Client: The target is the phytocyanin domain of Arabidopsis thaliana uclacyanin-3: ATFKVGDISGWTSNLDYTVWLTGKTFRVGDTLEFVYGLSHSVSVVDKAGYDNCDSSGATQNFADGDTKIDLTTVGTMHFLCPTFGHCKNGMKLAVPVLA

The starting antibody Fv, numbered sequentially along each chain, is: VH: EVQLVESGGGLVQPGGSLRLSCAASGFTFSDAPMNWVRQAPGKGLEWVGEIRSKDNNYTTHYAESVKGRFTISRDDSKNSLYLQMNSLKTEDTAVYYCAREVDKYYDDDDDYGGLDPWGQGTTVTVSS VL: DIVMTQTPLSLSVTPGQPASISCKSSQSEFEYVLAKNLNWVLQKPGQSPQRLIYELSNRASGVPDRFSGSGSGTDFTLKISRVEAEDVGVYYCMQMFKKVTFGQGTKLEIK

The two are predicted to dock like this:
């Protein structure tokens, strides 16, 4: 299945993504879609990067405004927007992925 | 006060190169993404490209019309934005503006979004 | 690229009368995100562009309340409730959702 991160509001600095995660189950083979304006981007980070809002070690970075990321590995995937102030004010997402 | 001042415009022949500068003051330059926008004589505004801050690894985006020929860079220690223009064409003739991308975390009042401020512009003429 | 189409391209208004400028987007998906990244820019004669409206409907600092922005879906409108002589210039809608694109501009003149 494809999950639109933030639903109609998309990937933005104005949402609580722990609320968006509520009631959703993610499995290998699902896809996350991030839709966002020019000021944002998507960085795939490890837990340390997620906790510290630090994208310097990111394994993938996207800034195309409509980013689709396949969930390929069991475990928790971590995402953030590296734009100054965004991650520290909640623009980050930790997605538990099941088999 | 927040200011942007462009310089480096001039007359250049087709196929030539030119480097524009934009000096910034009055804000924390290293936090803000920066944009170049141009306006051909008698025409409307056309976006040239953007460079993100260091937090986004200085990622750049370009309009298709300039991709591969123009390069945006910045030097945060000098509060300066640059536009390197190569393989210039007559259709690149324009006034070139730099503009700051605004976010609520760069500005401490309620005035968020869009491009603000814009510089006064510098004129590039590409002519034989 | 997202195309922004403005109408009219030229507008001549008696002072004190209202004005309305339309801007339509070619982007048919993600309309809520587009609207949150829709801006209006004013370029007065002989001047640099200046921010007028950001995030669809918010007036920039110093912009009089006779200016208002609105819209939904792909259709956006800038209204001036009572045009004054200082309002002359070219008005551009500008989207910042995917790259940055401008409408063609609407030249407002006083008659």
């Amino acid at each position: 299945a494809t999950f639109k991160v933030g639903d109609i509001s998309g990937w933005t600095s104005n949402l609580d993504y722990t609320v968006w995660l509520t009631g959703k189950t993610f499995r290998v083979g699902d896809t996350l879609e991030f839709v966002y304006g020019l000021s944002h981007s998507v960085s795939v980070v490890d837990k340390a990067g997620y906790d510290n809002c630090d994208s310097s070690g990111a394994t993938q970075n996207f800034a195309d405004g409509d980013t689709k990321i396949d969930l390929t590995t069991v475990g928790t995937m971590h995402f953030l927007c590296p734009t100054f102030g965004h991650c520290k004010n909640g623009m980050k997402l930790a997605v538990p992925v099941l088999a | 006060e927040v200011q942007l001042v462009e310089s480096g415009g001039g007359l250049v022949q087709p196929g030539g190169s030119l480097r524009l500068s934009c000096a910034a003051s009055g804000f924390t330059f290293s936090d803000a993404p920066m944009n170049w926008v141009r306006q051909a004589p008698g025409k409307g505004l056309e976006w040239v490209g953007e460079i993100r801050s260091k937090d986004n690894n200085y990622t750049t985006h370009y309009a298709e019309s300039v991709k591969g020929r123009f390069t945006i860079s910045r030097d945060d220690s000098k509060n300066s934005l640059y536009l390197q223009m190569n393989s210039l064409k007559t259709e690149d003739t324009a006034v070139y503006y730099c503009a700051r991308e605004v976010d609520k975390y760069y500005d401490d009042d309620d005035d968020y979004g869009g491009l603000d401020p814009w510089g006064q512009g510098t004129t590039v003429t590409v002519s034989s | 690229d997202i195309v922004m189409t403005q109408t009219p391209l030229s507008l001549s208004v008696t002072p004190g009368q209202p004005a309305s400028i339309s801007c339509k987007s070619s982007q048919s998906e993600f309309e809520y995100v587009l609207a949150k990244n829709l801006n209006w820019v004013l370029q007065k004669p002989g001047q640099s562009p200046q921010r007028l409206i950001y995030e669809l409907s918010n007036r920039a600092s110093g912009v009089p309340d006779r200016f208002s922005g609105s819209g939904s879906g792909t259709d956006f409108t800038l209204k001036i409730s009572r045009v004054e002589a200082e309002d002359v210039g070219v008005y551009y809608c500008m989207q910042m959702f995917k790259k940055v694109t401008f409408g063609q501009g609407t030249k407002l003149e006083i008659k």

Consultant: All structures and binding effects here are predicted, not measured, and may be mistaken.

Client: The first variant changes VH Pro33 to Phe in CDR-H1, where proline makes no lasting target contact. What happens to complex formation?

Consultant: It is predicted to be favoured, and this becomes the running best. The ring rests against target Ser39 and Thr83, probably covering surface that proline cannot reach.

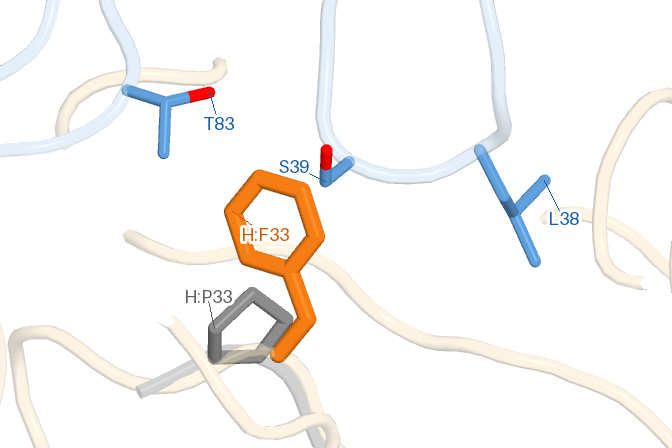
VH Pro33 to Phe, with the old side chain gray, the new orange, and target Leu38, Ser39 and Thr83 blue. The close-ups each come from a single predicted structure, whose polar contacts are dashed; the text follows the consensus of the predictions, so the two can differ.

Client: VL Lys99 in CDR-L3 grazes target Leu38. Is the interaction likely to be reinforced by VL Lys99 to Gly?

Consultant: No, likely left as is, so lysine stays. Glycine also just brushes that leucine, suggesting the side chain contributes little.

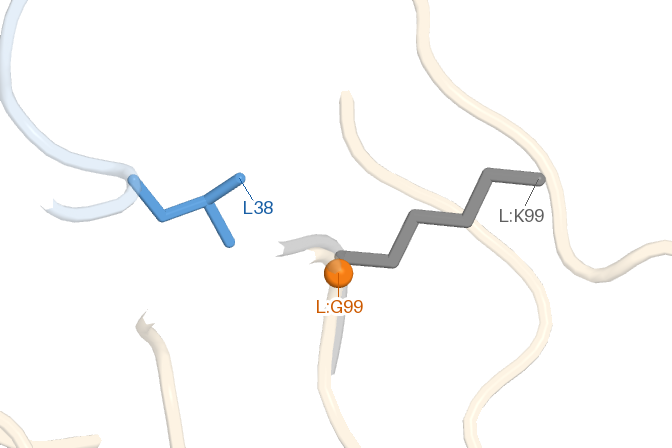
VL Lys99 to Gly, beside target Leu38.

Client: Which way does affinity move if VL Lys99 to Gly accompanies VL Val100 to Ile? Both old residues skim target Leu38.

Consultant: It is predicted to stay put, and neither is kept. The longer isoleucine packs against the leucine, but VH Asn56 loses its hydrogen bond to target Ser41, possibly offsetting that.

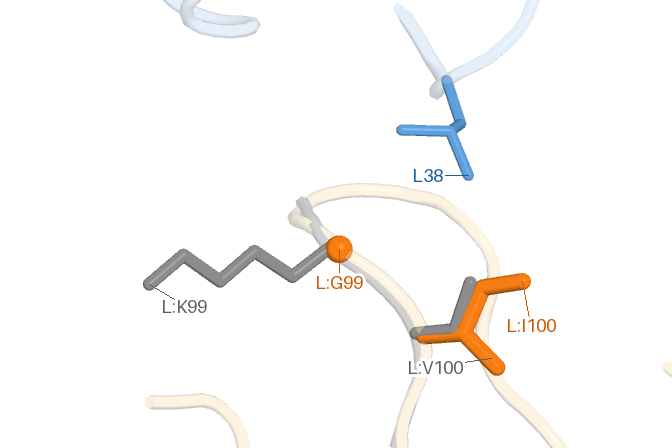
VL Lys99 to Gly and Val100 to Ile, beside target Leu38.

Client: VH Asp55 in CDR-H2 grazes target Ser55, Pro82 and Phe84, and VL Lys98 grazes target Asp64 and Asp66. How do VH Asp55 to Met and VL Lys98 to Arg together affect complex formation?

Consultant: They are predicted to leave it unaffected and are dropped. Methionine meets target Phe84, while arginine bonds to the target's Gly65 backbone and forms a salt bridge with its Asp66. Packing lost elsewhere in VL may cancel these gains.

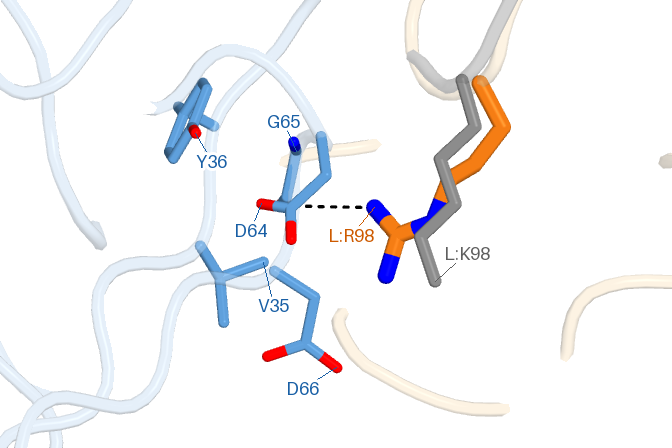
VL Lys98 to Arg, near target Asp64, Gly65 and Asp66.

Client: VH Lys104 in CDR-H3 hydrogen-bonds to target Asn14, and VL Phe30 in CDR-L1 lies against target Glu33, Val35 and Asp66. Does VH Lys104 to Tyr with VL Phe30 to Tyr reinforce the interaction?

Consultant: No, it is predicted to be undermined, so both are discarded. VL Tyr30 touches target Lys4 and Val35 and bonds to target Glu33, but VH Tyr104 finds no stable partner. Either replacement could be responsible.

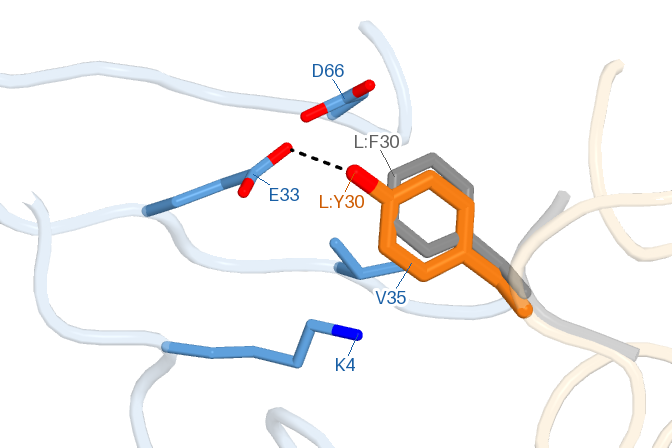
VL Phe30 to Tyr, near target Lys4, Glu33, Val35 and Asp66.

Client: Where does affinity go with just VH Lys104 to Pro, replacing that partner of target Asn14?

Consultant: Downward, in the prediction, so lysine remains. The hydrogen bond disappears, and neighbouring VH Tyr105 slips off target His86 and Asn89. Proline's constrained backbone may reshape the loop in this design.

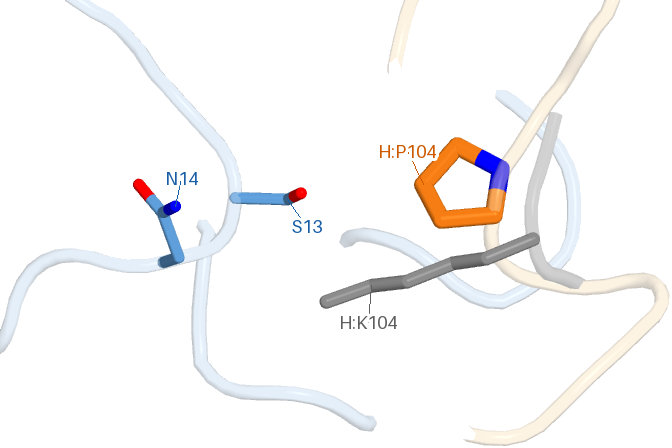
VH Lys104 to Pro, near target Ser13 and Asn14.

Client: VH Tyr105 lies across target Phe84, Gly85, His86 and Asn89. What does VH Tyr105 to Phe do to complex formation?

Consultant: No effect is predicted, and tyrosine stays. Phenylalanine covers the same residues, so the hydroxyl appears dispensable.

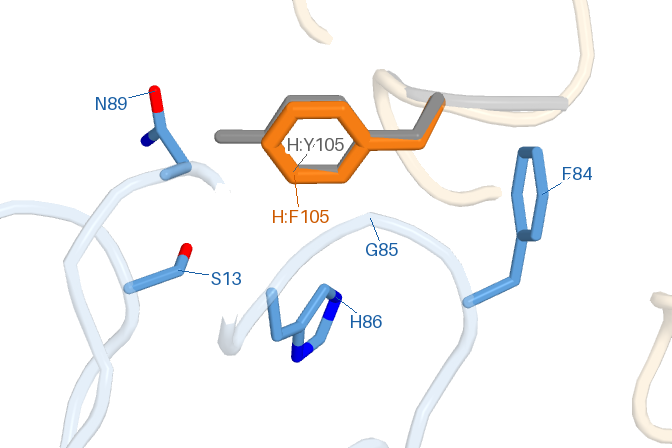
VH Tyr105 to Phe, near target Phe84, Gly85, His86 and Asn89.

Client: Is the interaction reinforced by VL Phe30 to His, swapping the ring that touches target Glu33, Val35 and Asp66?

Consultant: Yes, it is predicted to be, giving a new running best. Histidine still contacts target Val35 and hydrogen-bonds to target Asp66, which also gains a salt bridge from VL Lys98. A small polar ring probably suits this acidic patch.

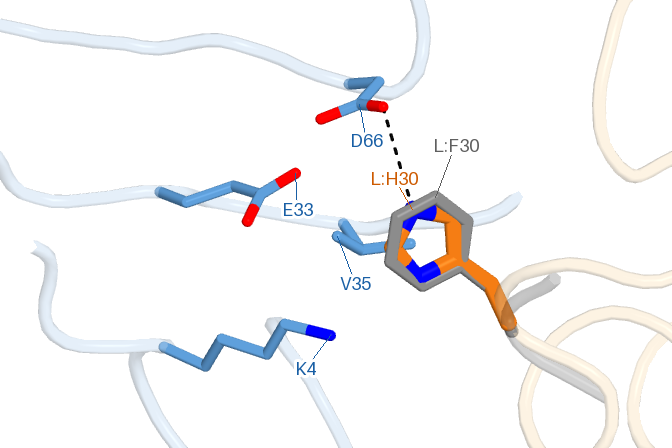
VL Phe30 to His, near target Glu33, Val35 and Asp66.

Client: VH Tyr105 now touches target Gly85, His86 and Asn89. Which way does VH Tyr105 to Phe move affinity here?

Consultant: Nowhere, as modelled, so it is not adopted. The ring keeps those contacts and adds target Ser13, again suggesting little need for the hydroxyl.

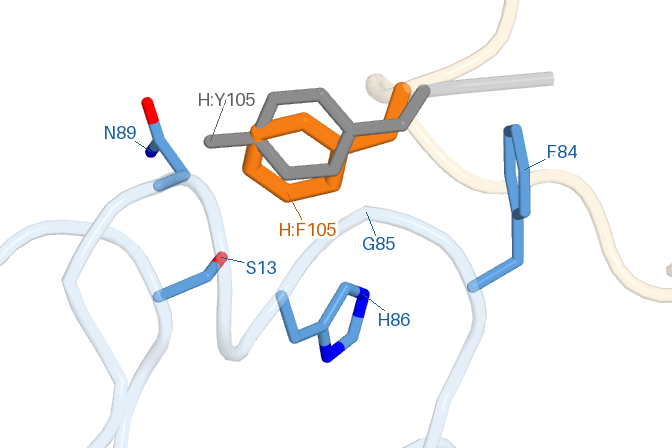
VH Tyr105 to Phe, near target Ser13, Gly85, His86 and Asn89.

Client: How does complex formation respond to VL Lys99 to Val, at the fringe of target Leu38?

Consultant: It is predicted to be unaffected, and the running best stands. Valine remains just as peripheral, which may be why.

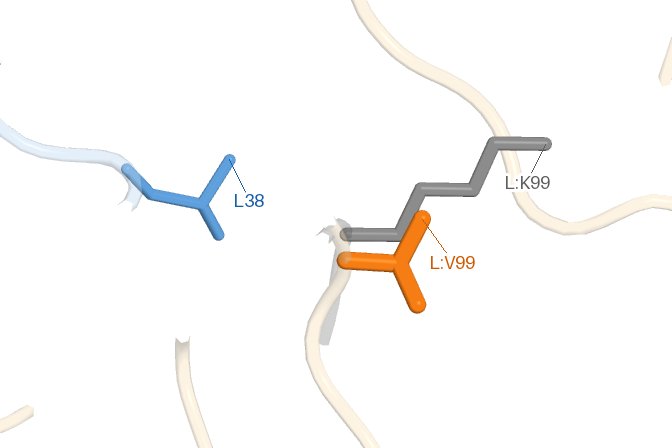
VL Lys99 to Val, beside target Leu38.

Client: In CDR-H2, VH Glu50 rests on target Leu38, and VH Arg52 bonds to the backbone of target Leu38 and His40. Does VH Glu50 to Ile with VH Arg52 to Val reinforce the interaction?

Consultant: No, the prediction leans towards undermined, with some doubt, and neither is kept. Isoleucine maintains the leucine contact, but valine cannot supply arginine's hydrogen bonds. Their separate effects are unresolved.

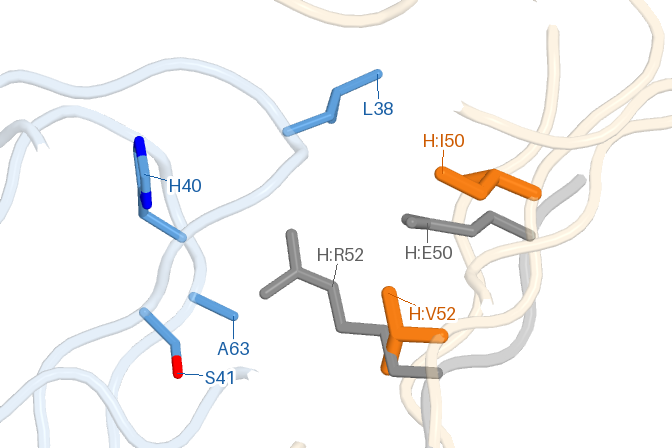
VH Glu50 to Ile and Arg52 to Val, near target Leu38 and His40.

Client: VH Tyr105 covers target Gly85, His86 and Asn89, while VL Tyr32 covers target Ile8 and Ser9. Where does affinity move with VH Tyr105 to Asp plus VL Tyr32 to His?

Consultant: It is predicted to fall, so both tyrosines stay. Aspartate has no lasting contact, and histidine retains only target Ile8. Reduced aromatic packing at either site could explain it.

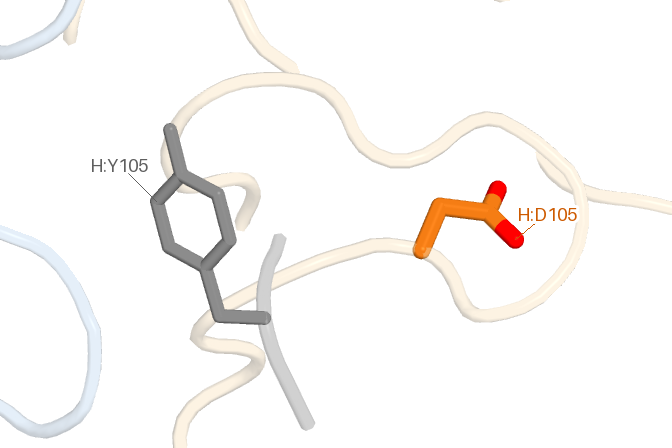
VH Tyr105 to Asp, with the old binder overlaid on the new pose and no target residue close enough to draw.

Client: VL Val33 sits against target Val35 and Tyr36. What does VL Val33 to Ile mean for complex formation?

Consultant: No change is expected, and valine remains. Isoleucine touches the same pair, so its extra carbon apparently adds little.

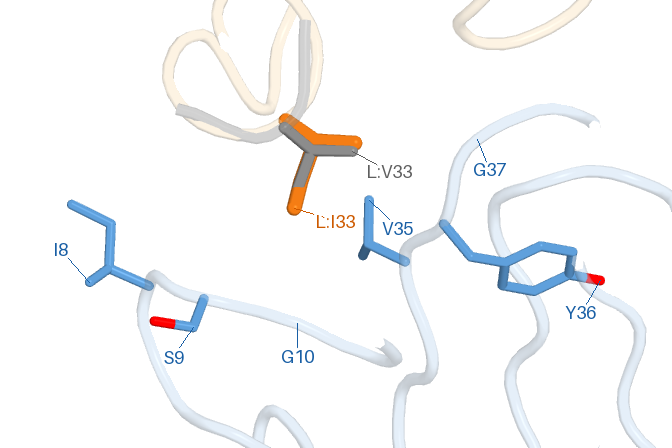
VL Val33 to Ile, near target Val35 and Tyr36.

Client: Is the interaction reinforced by VH Arg52 to Val with VH Asp55 to Phe? The arginine bonds to the target's Leu38 and His40 backbone, and the aspartate skims its Ser55 and Pro82.

Consultant: Yes, slightly, according to the prediction, and both enter the running best. Valine makes no stable contact, but the new ring meets target Phe84. Aromatic packing may outweigh the lost bonds, though neither replacement is tested alone.

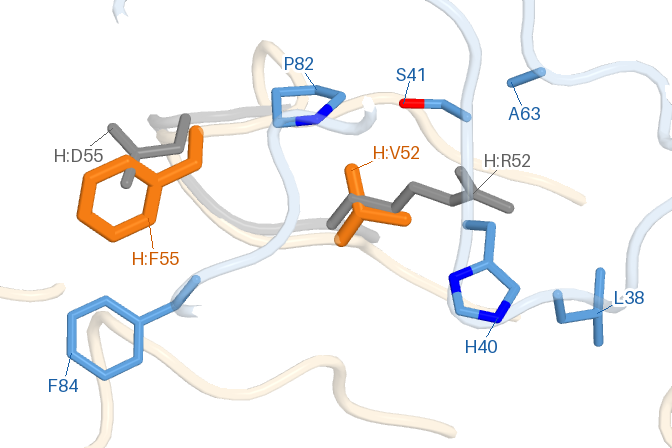
VH Arg52 to Val and Asp55 to Phe, near target Leu38, His40, Pro82 and Phe84.

Client: VL Lys99 still only brushes target Leu38. Which way does VL Lys99 to Val take affinity now?

Consultant: It is computed to hold level, so lysine stays. Valine is equally marginal. VH Tyr105 shifts from the target's Phe84, Gly85 and His86 to its Ser13, and the contacts do not explain why that costs nothing.

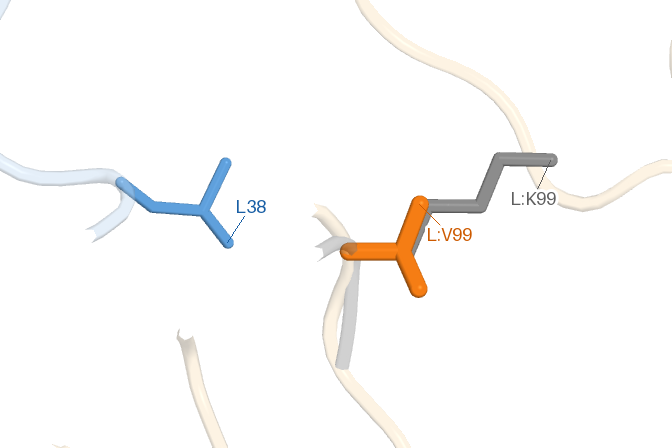
VL Lys99 to Val, beside target Leu38.

Client: And complex formation with VH Lys104 to Pro in this background, where lysine still bonds to target Asn14?

Consultant: It is predicted to be unaffected, and proline is not adopted. The bond vanishes again, but VH Tyr105 now keeps its packing and bonds to target Asn89. The earlier penalty may therefore reflect the disturbed neighbour more than the missing bond.

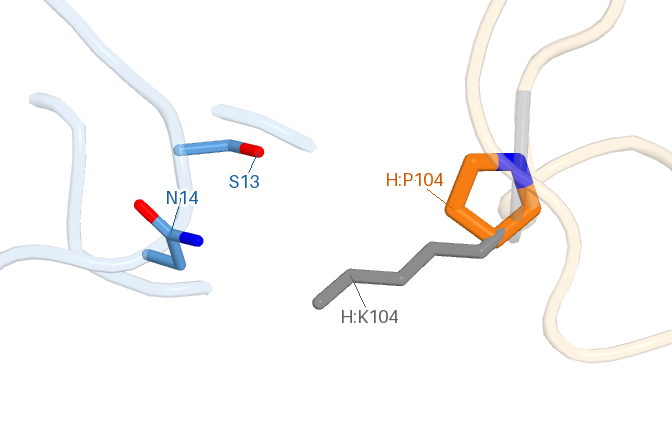
VH Lys104 to Pro, near target Ser13 and Asn14.

Client: VH Glu50 now just grazes target Leu38. Does VH Glu50 to Trp reinforce the interaction?

Consultant: No, it is expected to be undermined, so glutamate stays. Tryptophan does pack against the leucine, so contacts alone do not explain this. With the earlier isoleucine variant, it hints that this position prefers a polar or charged residue.

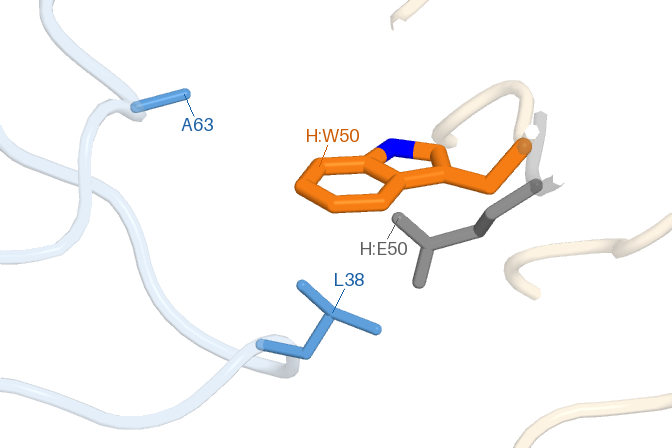
VH Glu50 to Trp, near target Leu38 and Ala63.

Client: VH Asp110 in CDR-H3 has no persistent target contact. Where does VH Asp110 to Gly move affinity?

Consultant: Nowhere, by prediction, and it is left out. Glycine does not engage the target either, consistent with a position outside the interface.

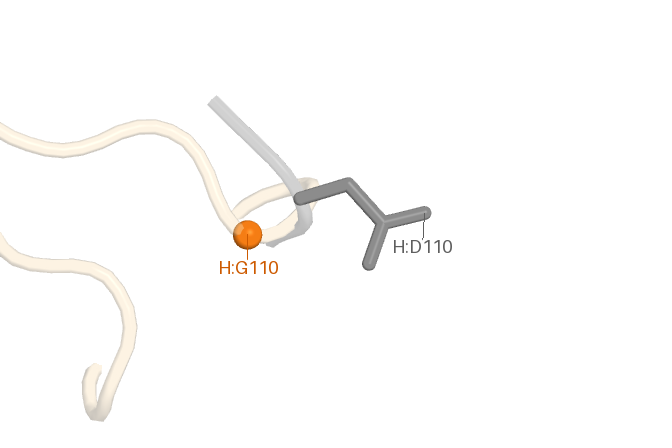
VH Asp110 to Gly, with no target residue close enough to draw.

Client: Which design is best overall?

Consultant: The one with VH Pro33 to Phe, VH Arg52 to Val, VH Asp55 to Phe and VL Phe30 to His. It is predicted to bind far better than the start, with a confidently modelled interface: VH: EVQLVESGGGLVQPGGSLRLSCAASGFTFSDAFMNWVRQAPGKGLEWVGEIVSKFNNYTTHYAESVKGRFTISRDDSKNSLYLQMNSLKTEDTAVYYCAREVDKYYDDDDDYGGLDPWGQGTTVTVSS VL: DIVMTQTPLSLSVTPGQPASISCKSSQSEHEYVLAKNLNWVLQKPGQSPQRLIYELSNRASGVPDRFSGSGSGTDFTLKISRVEAEDVGVYYCMQMFKKVTFGQGTKLEIK

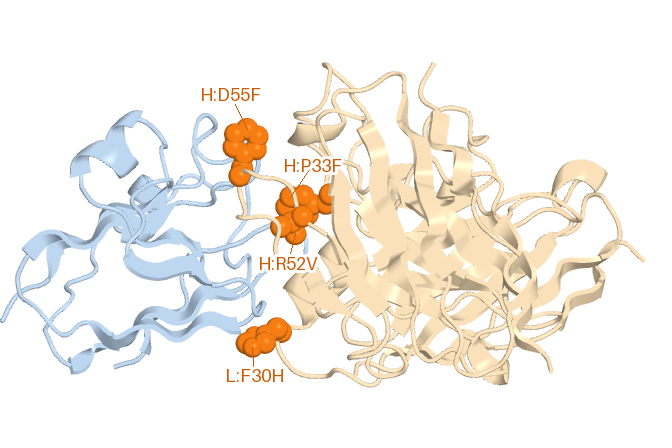
The final complex, with the target pale blue, the binder pale orange and the replaced side chains as orange spheres.

Client: What does this target want from a binder?

Consultant: The predictions favour an aromatic ring at VH 33 against target Ser39 and Thr83, and a small polar ring at VL 30 beside target Val35 and Asp66. More tentatively, they favour VH Phe55 on target Phe84, paired with VH Val52.

The favoured interface also keeps VH Asn56 bonded to target Ser41 and Thr83, VH Asp103 to target His86, and the VL Met96 backbone to target Leu38. VL Tyr32 covers target Ile8 and Ser9, hydrophobic VL Val33 and VL Phe97 cover target Val35 and Tyr36, and either Tyr or Phe serves at VH 105.

The predictions argue against tryptophan at VH 50 and against shrinking VH Tyr105 and VL Tyr32 together, while proline at VH 104 is neutral at best. Simply adding packing around target Leu38 brings no predicted gain.